Designing an antibody against the RQC P-site tRNA stabilizing factor

A glutamate on a helical turn near the C-terminus marks this site on the RQC P-site tRNA stabilizing factor. Beside it lie strands and loops that mix hydrophobic side chains with lysines and an aspartate. The binder is an antibody Fv, with its heavy and light chains each numbered sequentially. All structures and changes in binding here come from computation, not experiment.

Target sequence, possibly a single domain of the protein: MRVDKFLNVVNITKRRAISEDMCKSGVVGINGVIVKASKEVKVDDIITLHFTEYTQKYKVLALPSTKSIPKNAQNEYVVKL

Starting design: VH: EVKLLESGPGLVAPSESLSITCTISGFSLKDAHISWIRQPPGKGLEWLGVIHIGGGKSFNSLFKSRLSITRDNSKSQVFLEMDSLQTDDTAMYYCAKGFGSVFILYWGQGTSVTVSS VL: EIVMTQSPKFMSTSIGDRVNITCKATQNVDKLVTWYQQKPGQSPQALIFLASKRYTGVPARFTGSGSGTDFTLTINNVKSEDLADYFCLQGFSSPRTFGSGTKLEIK

Predicted structure:
């Protein structure tokens, strides 16, 4: 699953366009490497979001098989570090 | 209430196969990750593998050639199979749930398996 | 694989004491460490996850700290029911690996 889609499906971003813009701006990393929107996410990856004043990290627990997940199921797919 | 219960054969002869069933309740198996861990007598814990949400699997490389993990969501059951058992496979076997295999939080009571002639 | 070196292997302590149990990882594991208590004849029970967060129902005298490679479980005001083996687990990479354990005895 592409990282831009993943961020949206697991409710880290509210719209996929936001995730794509973040990747284009070079603020999305996987395992310490800045990535393009097309980079595939794997189980156990660490996704890093580089905001202006802080960095947020997520551990990938699973890849969703659906186009969306309930918000209360987020902790089955990612954990905020 | 999250519960996991292991059921296994107790005694297995060397070179034979092991089959253990983990029956779960208090959550939907299709939305969960289930890990398998064992503890040889008087020793520490060994992580064997995990079945993820969606059915993907990861195994400890030391056991990968001998292990199979499967599930039946309609029965709320996860199955561990291990081939070619030897006496050093004698252990307490656990199934467990948590956030992926990253945090293992709910443990079954375990089932004892002895490998002996 | 990531090795979790746990120390001490054995500790004898008195009721009311403070106990520190350490785990050191061979590589950076971020905060992805869980601590377990295993009482005699029982399965492991989670105490602390994400290095420092107490699991539901765990008494406040159990605390966890650390990040990166060095992690500590602290038991304040040790009680007789704390007689157990204690283990750490790293959840950073596959395979998941446990520390070798610490046996806590009460004098």
């Amino acid at each position: 699953m592409r990282v831009d889609k993943f961020l949206n499906v697991v409710n880290i971003t509210k719209r996929r366009a936001i995730s794509e813009d973040m990747c284009k701006s070079g603020v999305v990393g996987i395992n310490g490497v800045i990535v393009k929107a097309s980079k595939e996410v794997k189980v156990d990856d660490i996704i890093t979001l580089h905001f202006t004043e802080y960095t947020q990290k997520y551990k990938v627990l699973a890849l969703p098989s659906t186009k969306s997940i309930p918000k209360n199921a987020q902790n089955e797919y990612v954990v905020k570090l | 209430e999250v519960k996991l219960l292991e059921s296994g054969p107790g005694l297995v002869a060397p070179s034979e196969s092991l089959s253990i069933t983990c029956t779960i309740s208090g959550f939907s198996l299709k939305d969960a990750h289930i890990s398998w861990i064992r503890q040889p007598p008087g020793k520490g814990l060994e992580w064997l593998g995990v079945i993820h949400i969606g059915g993907g699997k990861s195994f400890n490389s030391l056991f990968k050639s001998r292990l199979s993990i499967t599930r039946d969501n309609s029965k709320s059951q996860v199955f561990l199979e291990m081939d070619s058992l030897q006496t050093d496979d004698t252990a307490m076997y656990y199934c467990a749930k948590g956030f992926g295999s990253v945090f293992i939080l709910y443990w079954g009571q375990g089932t004892s398996v002895t490998v002996s002639s | 694989e990531i090795v979790m070196t746990q120390s001490p292997k054995f500790m004898s302590t008195s009721i009311g004491d403070r106990v520190n149990i350490t785990c050191k990882a061979t590589q950076n594991v971020d905060k992805l460490v869980t601590w377990y208590q295993q009482k005699p004849g029982q399965s492991p029970q989670a105490l602390i996850f994400l290095a420092s967060k107490r699991y539901t129902g765990v008494p406040a005298r159990f605390t966890g700290s650390g990040s990166g490679t060095d992690f500590t479980l602290t038991i304040n005001n040790v009680k007789s029911e704390d007689l157990a083996d204690y283990f750490c687990l790293q959840g950073f990479s596959s395979p998941r690996t446990f520390g070798s354990g610490t046996k806590l005895e009460i004098k």

The glutamate is target Glu76. Initially, heavy Lys97 forms a salt bridge with it, heavy His33 hydrogen-bonds to its backbone, and heavy Ile53 rests against it. The light chain reaches the target's Asp44, Lys57 and Lys59. Each mutant is built on and compared with the baseline, the best design so far.

1. What happens when heavy Ile53Thr and Val102Ile are combined with light Gly91Pro and Phe92Gly? Predicted affinity is far lower. In the baseline, heavy Ile53 covers target Glu76 and Tyr77, and heavy Val102 meets target Lys59 and Leu61. Light Gly91 grazes target Lys59, while light Phe92 lies against target Ile46 and hydrogen-bonds through its backbone to Lys59. The mutant has no reliable pose. Lost hydrophobic surface or a distorted light CDR3 could be responsible, but no replacement can be singled out.

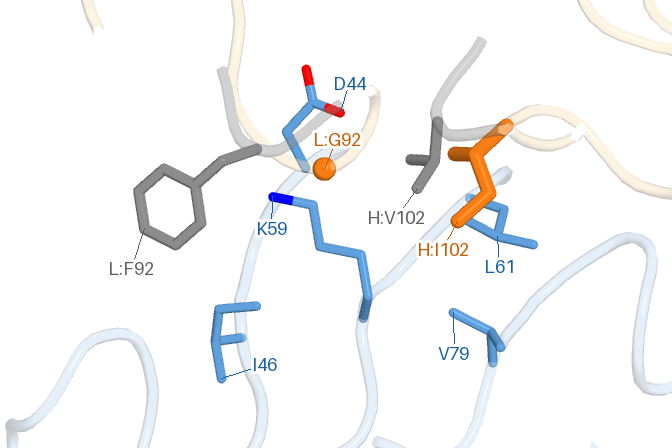
Heavy Val102Ile and light Phe92Gly near target Ile46, Lys59 and Leu61, with old side chains gray, new ones orange and target residues blue. The close-ups each come from a single predicted structure, whose polar contacts are dashed; the description keeps to bonds found in a majority of the models.

2. How does heavy Phe99Leu fare together with light Leu32Gln, Phe92Tyr and Ser94Leu? This mutant is predicted to bind much more weakly, and its position on the target is uncertain. Before the change, heavy Phe99 touches target Asn75, light Leu32 fits against target Lys59 and Leu81, light Phe92 covers target Ile46, and light Ser94 brushes target Asp44. A polar glutamine may suit Leu81 poorly, though the other replacements could matter as much.

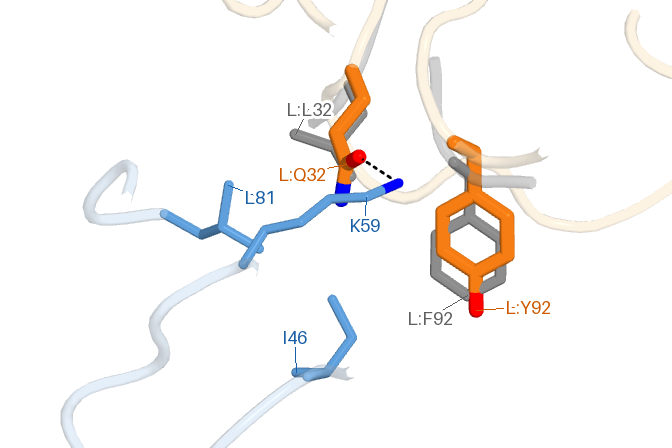
Light Leu32Gln and Phe92Tyr with target Ile46, Lys59 and Leu81.

3. What does light Asp30Thr do in CDR1? It lowers predicted affinity sharply, and no dependable pose emerges. The aspartate forms a salt bridge with target Lys57. Threonine can hydrogen-bond but has no charge, so losing that attraction is the likely cause.

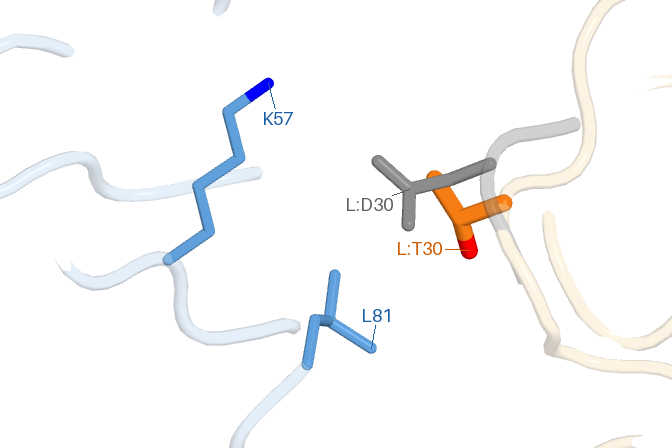
Light Asp30Thr with target Lys57 and Leu81.

4. And heavy Phe99Leu alone, in CDR3? Predicted affinity is higher, making this the new baseline. Where the ring leaned on target Asn75, leucine only skims target Leu61, Asn75 and Val79, and the salt bridge from heavy Lys97 to target Glu76 disappears. These contacts do not explain the gain. The result does suggest that the second mutant's loss involved its light-chain replacements.

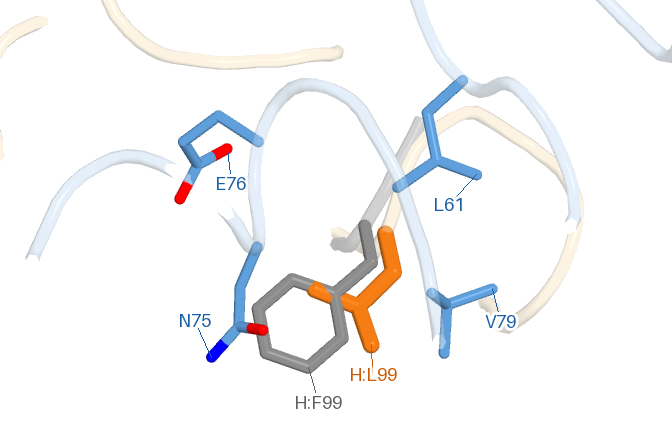
Heavy Phe99Leu with target Leu61, Asn75, Glu76 and Val79.

5. What comes of light Ser93Gly in CDR3? Binding is predicted to be far weaker, with no trustworthy pose. The serine makes only a glancing contact with target Asp44, which seems too little to account for this. Glycine's flexibility may instead loosen the loop that presents light Phe92 and Arg96, the latter a salt-bridge partner of Asp44.

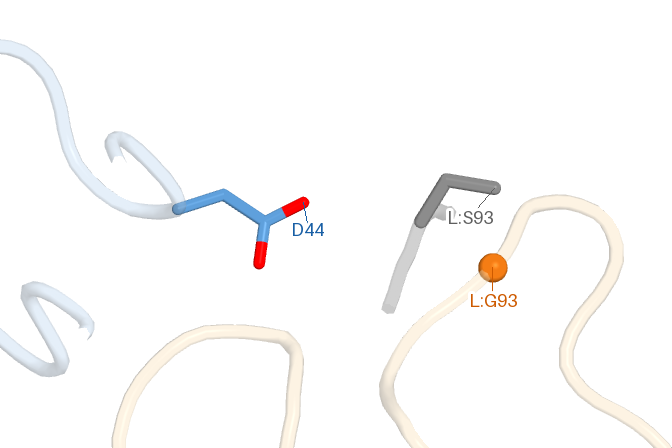
Light Ser93Gly with target Asp44.

6. How about heavy His52Arg in CDR2? The mutant is predicted to bind more tightly and becomes the baseline. Histidine hardly reaches target Val43 and Leu61, whereas arginine settles against Val43. Heavy His33 also gains packing on target Glu76. The longer side chain probably spans a gap that histidine leaves open.

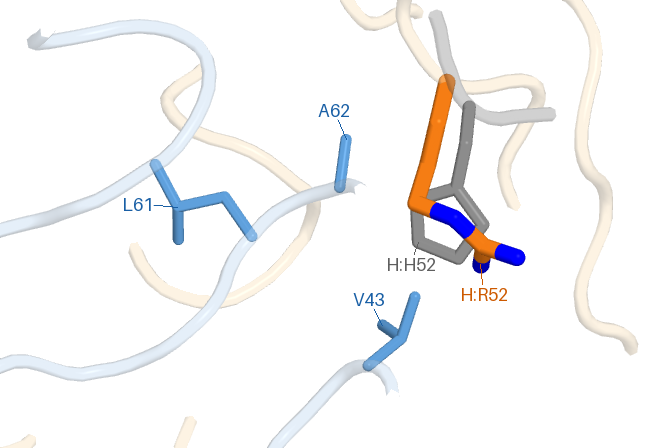
Heavy His52Arg with target Val43, Leu61 and Ala62.

7. What is the effect of light Leu32Ile in CDR1? Predicted affinity is much lower. Both isomers lie against target Lys59 and Leu81, and heavy Leu99 even gains packing on target Asn75. Isoleucine branches closer to the backbone, but the contacts offer no clear reason for the drop.

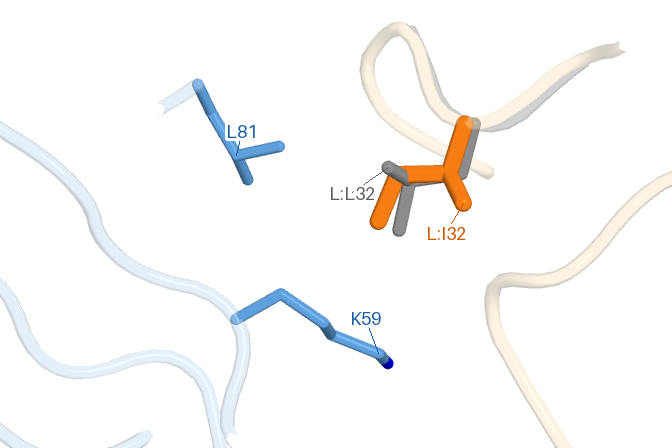
Light Leu32Ile with target Lys59 and Leu81.

8. Does heavy Leu99Asn change anything? Predicted affinity is about the same, so the baseline stands. Leucine, by now resting on target Val79, gives way to an amide that just brushes target Glu76. Heavy Val102 leaves target Lys59 and Leu61, but heavy Phe103 picks up Leu61 and light Ser94 gains a backbone hydrogen bond to target Asp44. The gains and losses may cancel.

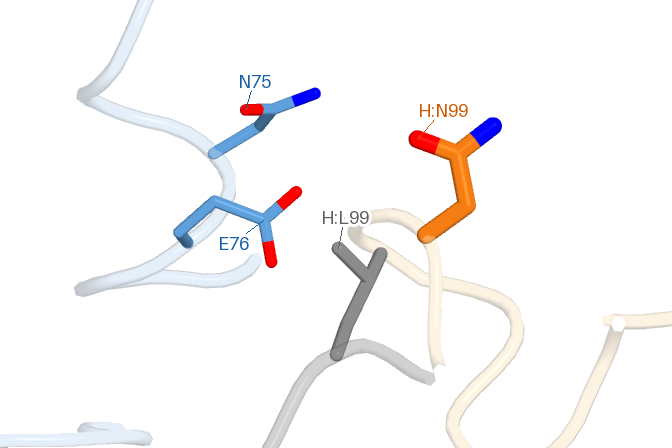
Heavy Leu99Asn with target Asn75 and Glu76, the old binder superimposed on the new pose.

9. What follows from light Asp30Val? The mutant is predicted to bind far more weakly and cannot be placed reliably. Valine, like threonine, cannot form the salt bridge with target Lys57. Together they point to a need for negative charge, although both also branch near the backbone, which might contribute.

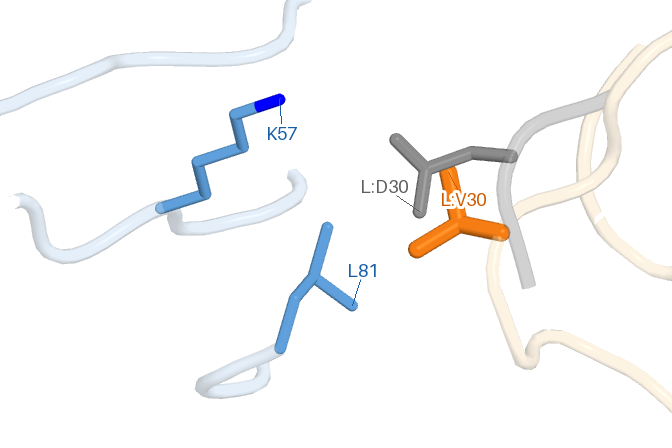
Light Asp30Val with target Lys57 and Leu81.

10. How does heavy Ser101Asp in CDR3 compare? Predicted affinity is higher, and the replacement is carried forward. Serine has no lasting contact with the target, while aspartate sits near the like charge of target Asp44. That should be repulsive, so the contacts leave the improvement unexplained.

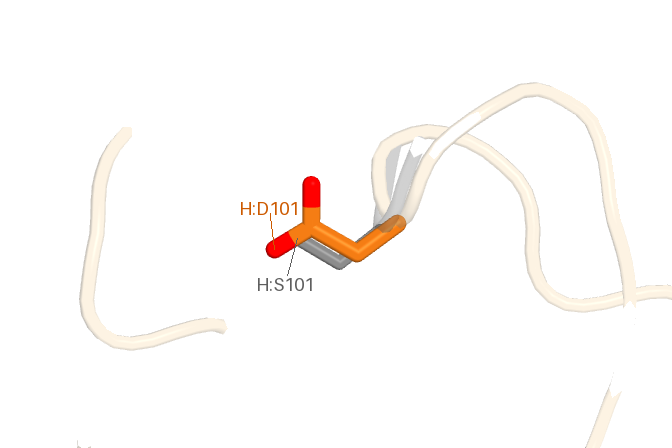
Heavy Ser101Asp, with no target residue near enough to show.

11. What happens with heavy Arg52Lys? Much weaker binding is predicted. In this baseline, arginine lies against target Val43 and hydrogen-bonds to the backbone of target Leu61. Lysine holds no steady contact, and the binder adopts a different pose. Since the charge is retained, arginine's reach and flat, hydrogen-bonding guanidinium group are probably what count.

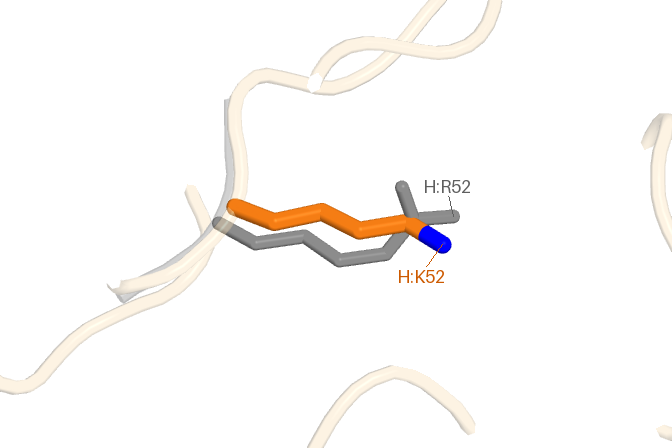
Heavy Arg52Lys, with the old binder superimposed on the new pose and no target residue near enough to show.

12. What do heavy Asp31Asn, Gly98Arg, Leu99Ile and Gly100Thr do together? Predicted affinity is lower. Heavy position 31 grazes target Glu76 either way, as did heavy Gly98. The new arginine forms a salt bridge with Glu76, hydrogen-bonds to the backbone of target Asn75 and lies on target Leu61. Heavy position 100 trades a faint touch on Leu61 for packing on Asn75. However, heavy Ile99 loses leucine's light contacts, and heavy Val102 leaves target Lys59 and Leu61. Replacing both glycines may reshape CDR3 at a cost that the new bonds do not repay.

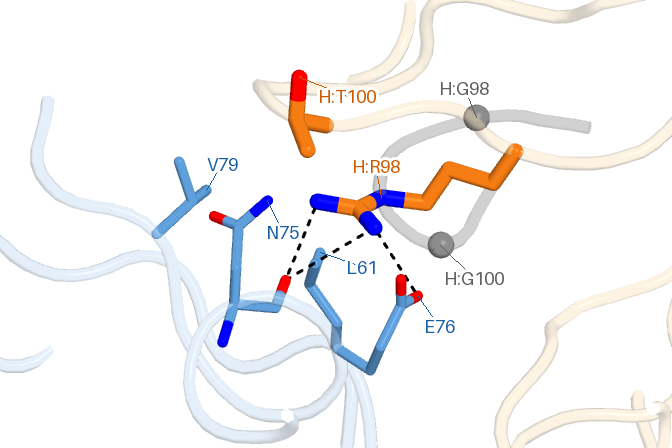
Heavy Gly98Arg and Gly100Thr with target Leu61, Asn75, Glu76 and Val79.

13. What about heavy Ile53Phe in CDR2? This mutant is predicted to bind more weakly. The ring keeps isoleucine's contact with target Tyr77 but exchanges target Glu76 for Ala62. The hydrogen bond from heavy His33 also moves from the backbone of Glu76 to that of target Leu61. The extra bulk seems to displace the heavy chain from the glutamate.

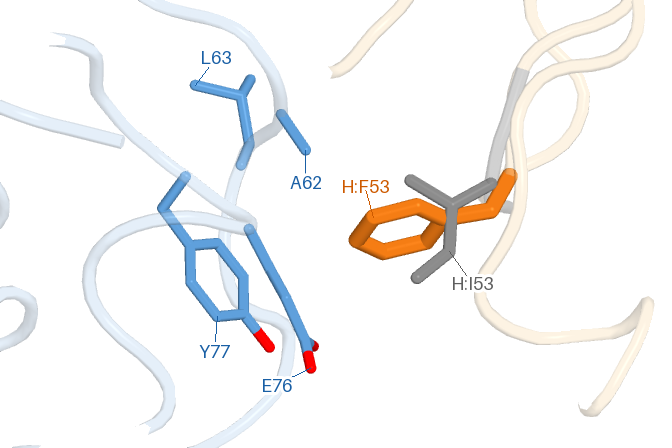
Heavy Ile53Phe with target Ala62, Leu63, Glu76 and Tyr77, the old binder superimposed on the new pose.

14. How do heavy Ala32Thr, Leu99Tyr and Ile104Leu fare with light Leu32Ile? Tighter binding is predicted, and all four enter the baseline. Heavy Thr32 hydrogen-bonds to target Glu76, which alanine only grazed, and heavy Tyr99 firms up leucine's faint contacts with target Asn75 and Val79. The salt bridge from heavy Lys97 to Glu76 returns, and heavy Phe103 reaches target Leu81. Heavy position 104 has no steady target contact before or after. Light Ile32 keeps target Lys59 and Leu81, and its earlier penalty is either absent or outweighed here. Closer engagement of Glu76 is a plausible explanation, but credit belongs to the set.

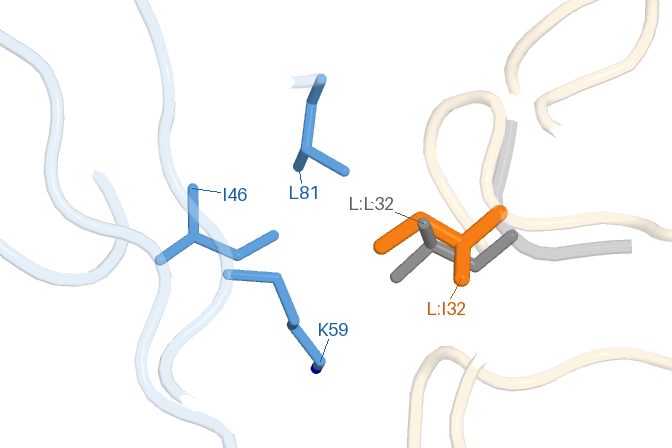
Light Leu32Ile with target Ile46, Lys59 and Leu81.

15. What results from heavy His33Ser in CDR1? Predicted affinity is essentially unchanged, and the baseline keeps histidine. Serine gives up the ring's packing on target Leu61 and Glu76, yet a backbone hydrogen bond to Glu76 remains. Heavy Leu29 gains contact with target Ala73, heavy Arg52 engages target Leu61 and Ala62, and the like-charge approaches of heavy Asp101 to target Asp44 and light Arg96 to target Lys59 vanish. These shifts may make up for the ring.

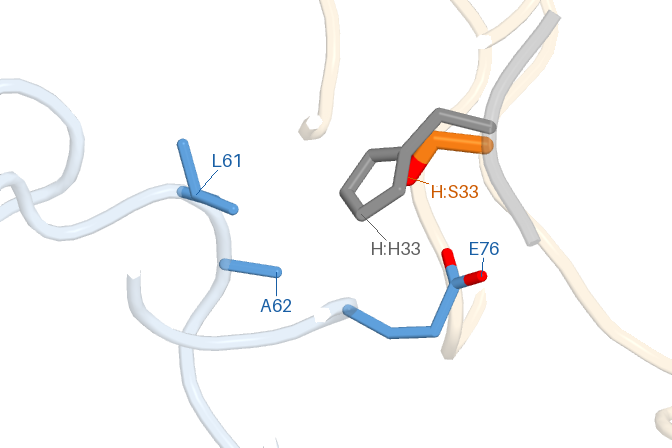
Heavy His33Ser with target Leu61, Ala62 and Glu76.

The best design is the fourteenth mutant, with a confidently modelled interface and far higher predicted affinity than the start. It carries heavy Ala32Thr, His52Arg, Phe99Tyr, Ser101Asp and Ile104Leu, plus light Leu32Ile.

Final design: VH: EVKLLESGPGLVAPSESLSITCTISGFSLKDTHISWIRQPPGKGLEWLGVIRIGGGKSFNSLFKSRLSITRDNSKSQVFLEMDSLQTDDTAMYYCAKGYGDVFLLYWGQGTSVTVSS VL: EIVMTQSPKFMSTSIGDRVNITCKATQNVDKIVTWYQQKPGQSPQALIFLASKRYTGVPARFTGSGSGTDFTLTINNVKSEDLADYFCLQGFSSPRTFGSGTKLEIK

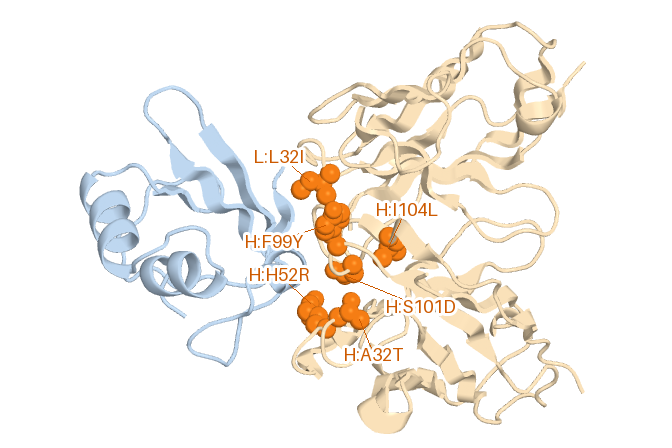
The whole final complex, with the target pale blue, the binder pale orange and side chains that differ from the start as orange spheres.

The predictions favor surrounding target Glu76 with hydrogen-bonding and positive partners, here heavy Thr32, His33 and Lys97, though serine serves about equally at heavy 33. They prefer isoleucine to phenylalanine at heavy 53, against target Glu76 and Tyr77, and arginine at heavy 52, against target Val43. Target Lys57 appears to need an acidic partner at light 30, while target Asp44 pairs with light Arg96. Aspartate is favored at heavy 101 for reasons that remain unclear.

Hydrophobic side chains at heavy 102 and 103 and light 32, 50 and 92 cover the target's Ile46, Leu61, Val79, Leu81 and the stem of Lys59. Heavy 99 accepts varied side chains, with tyrosine in the best combination. The predictions argue against threonine or valine at light 30, lysine at heavy 52, glycine at light 93 and light Leu32Ile on its own. They also suggest caution with combined replacements that add or remove glycines in either CDR3.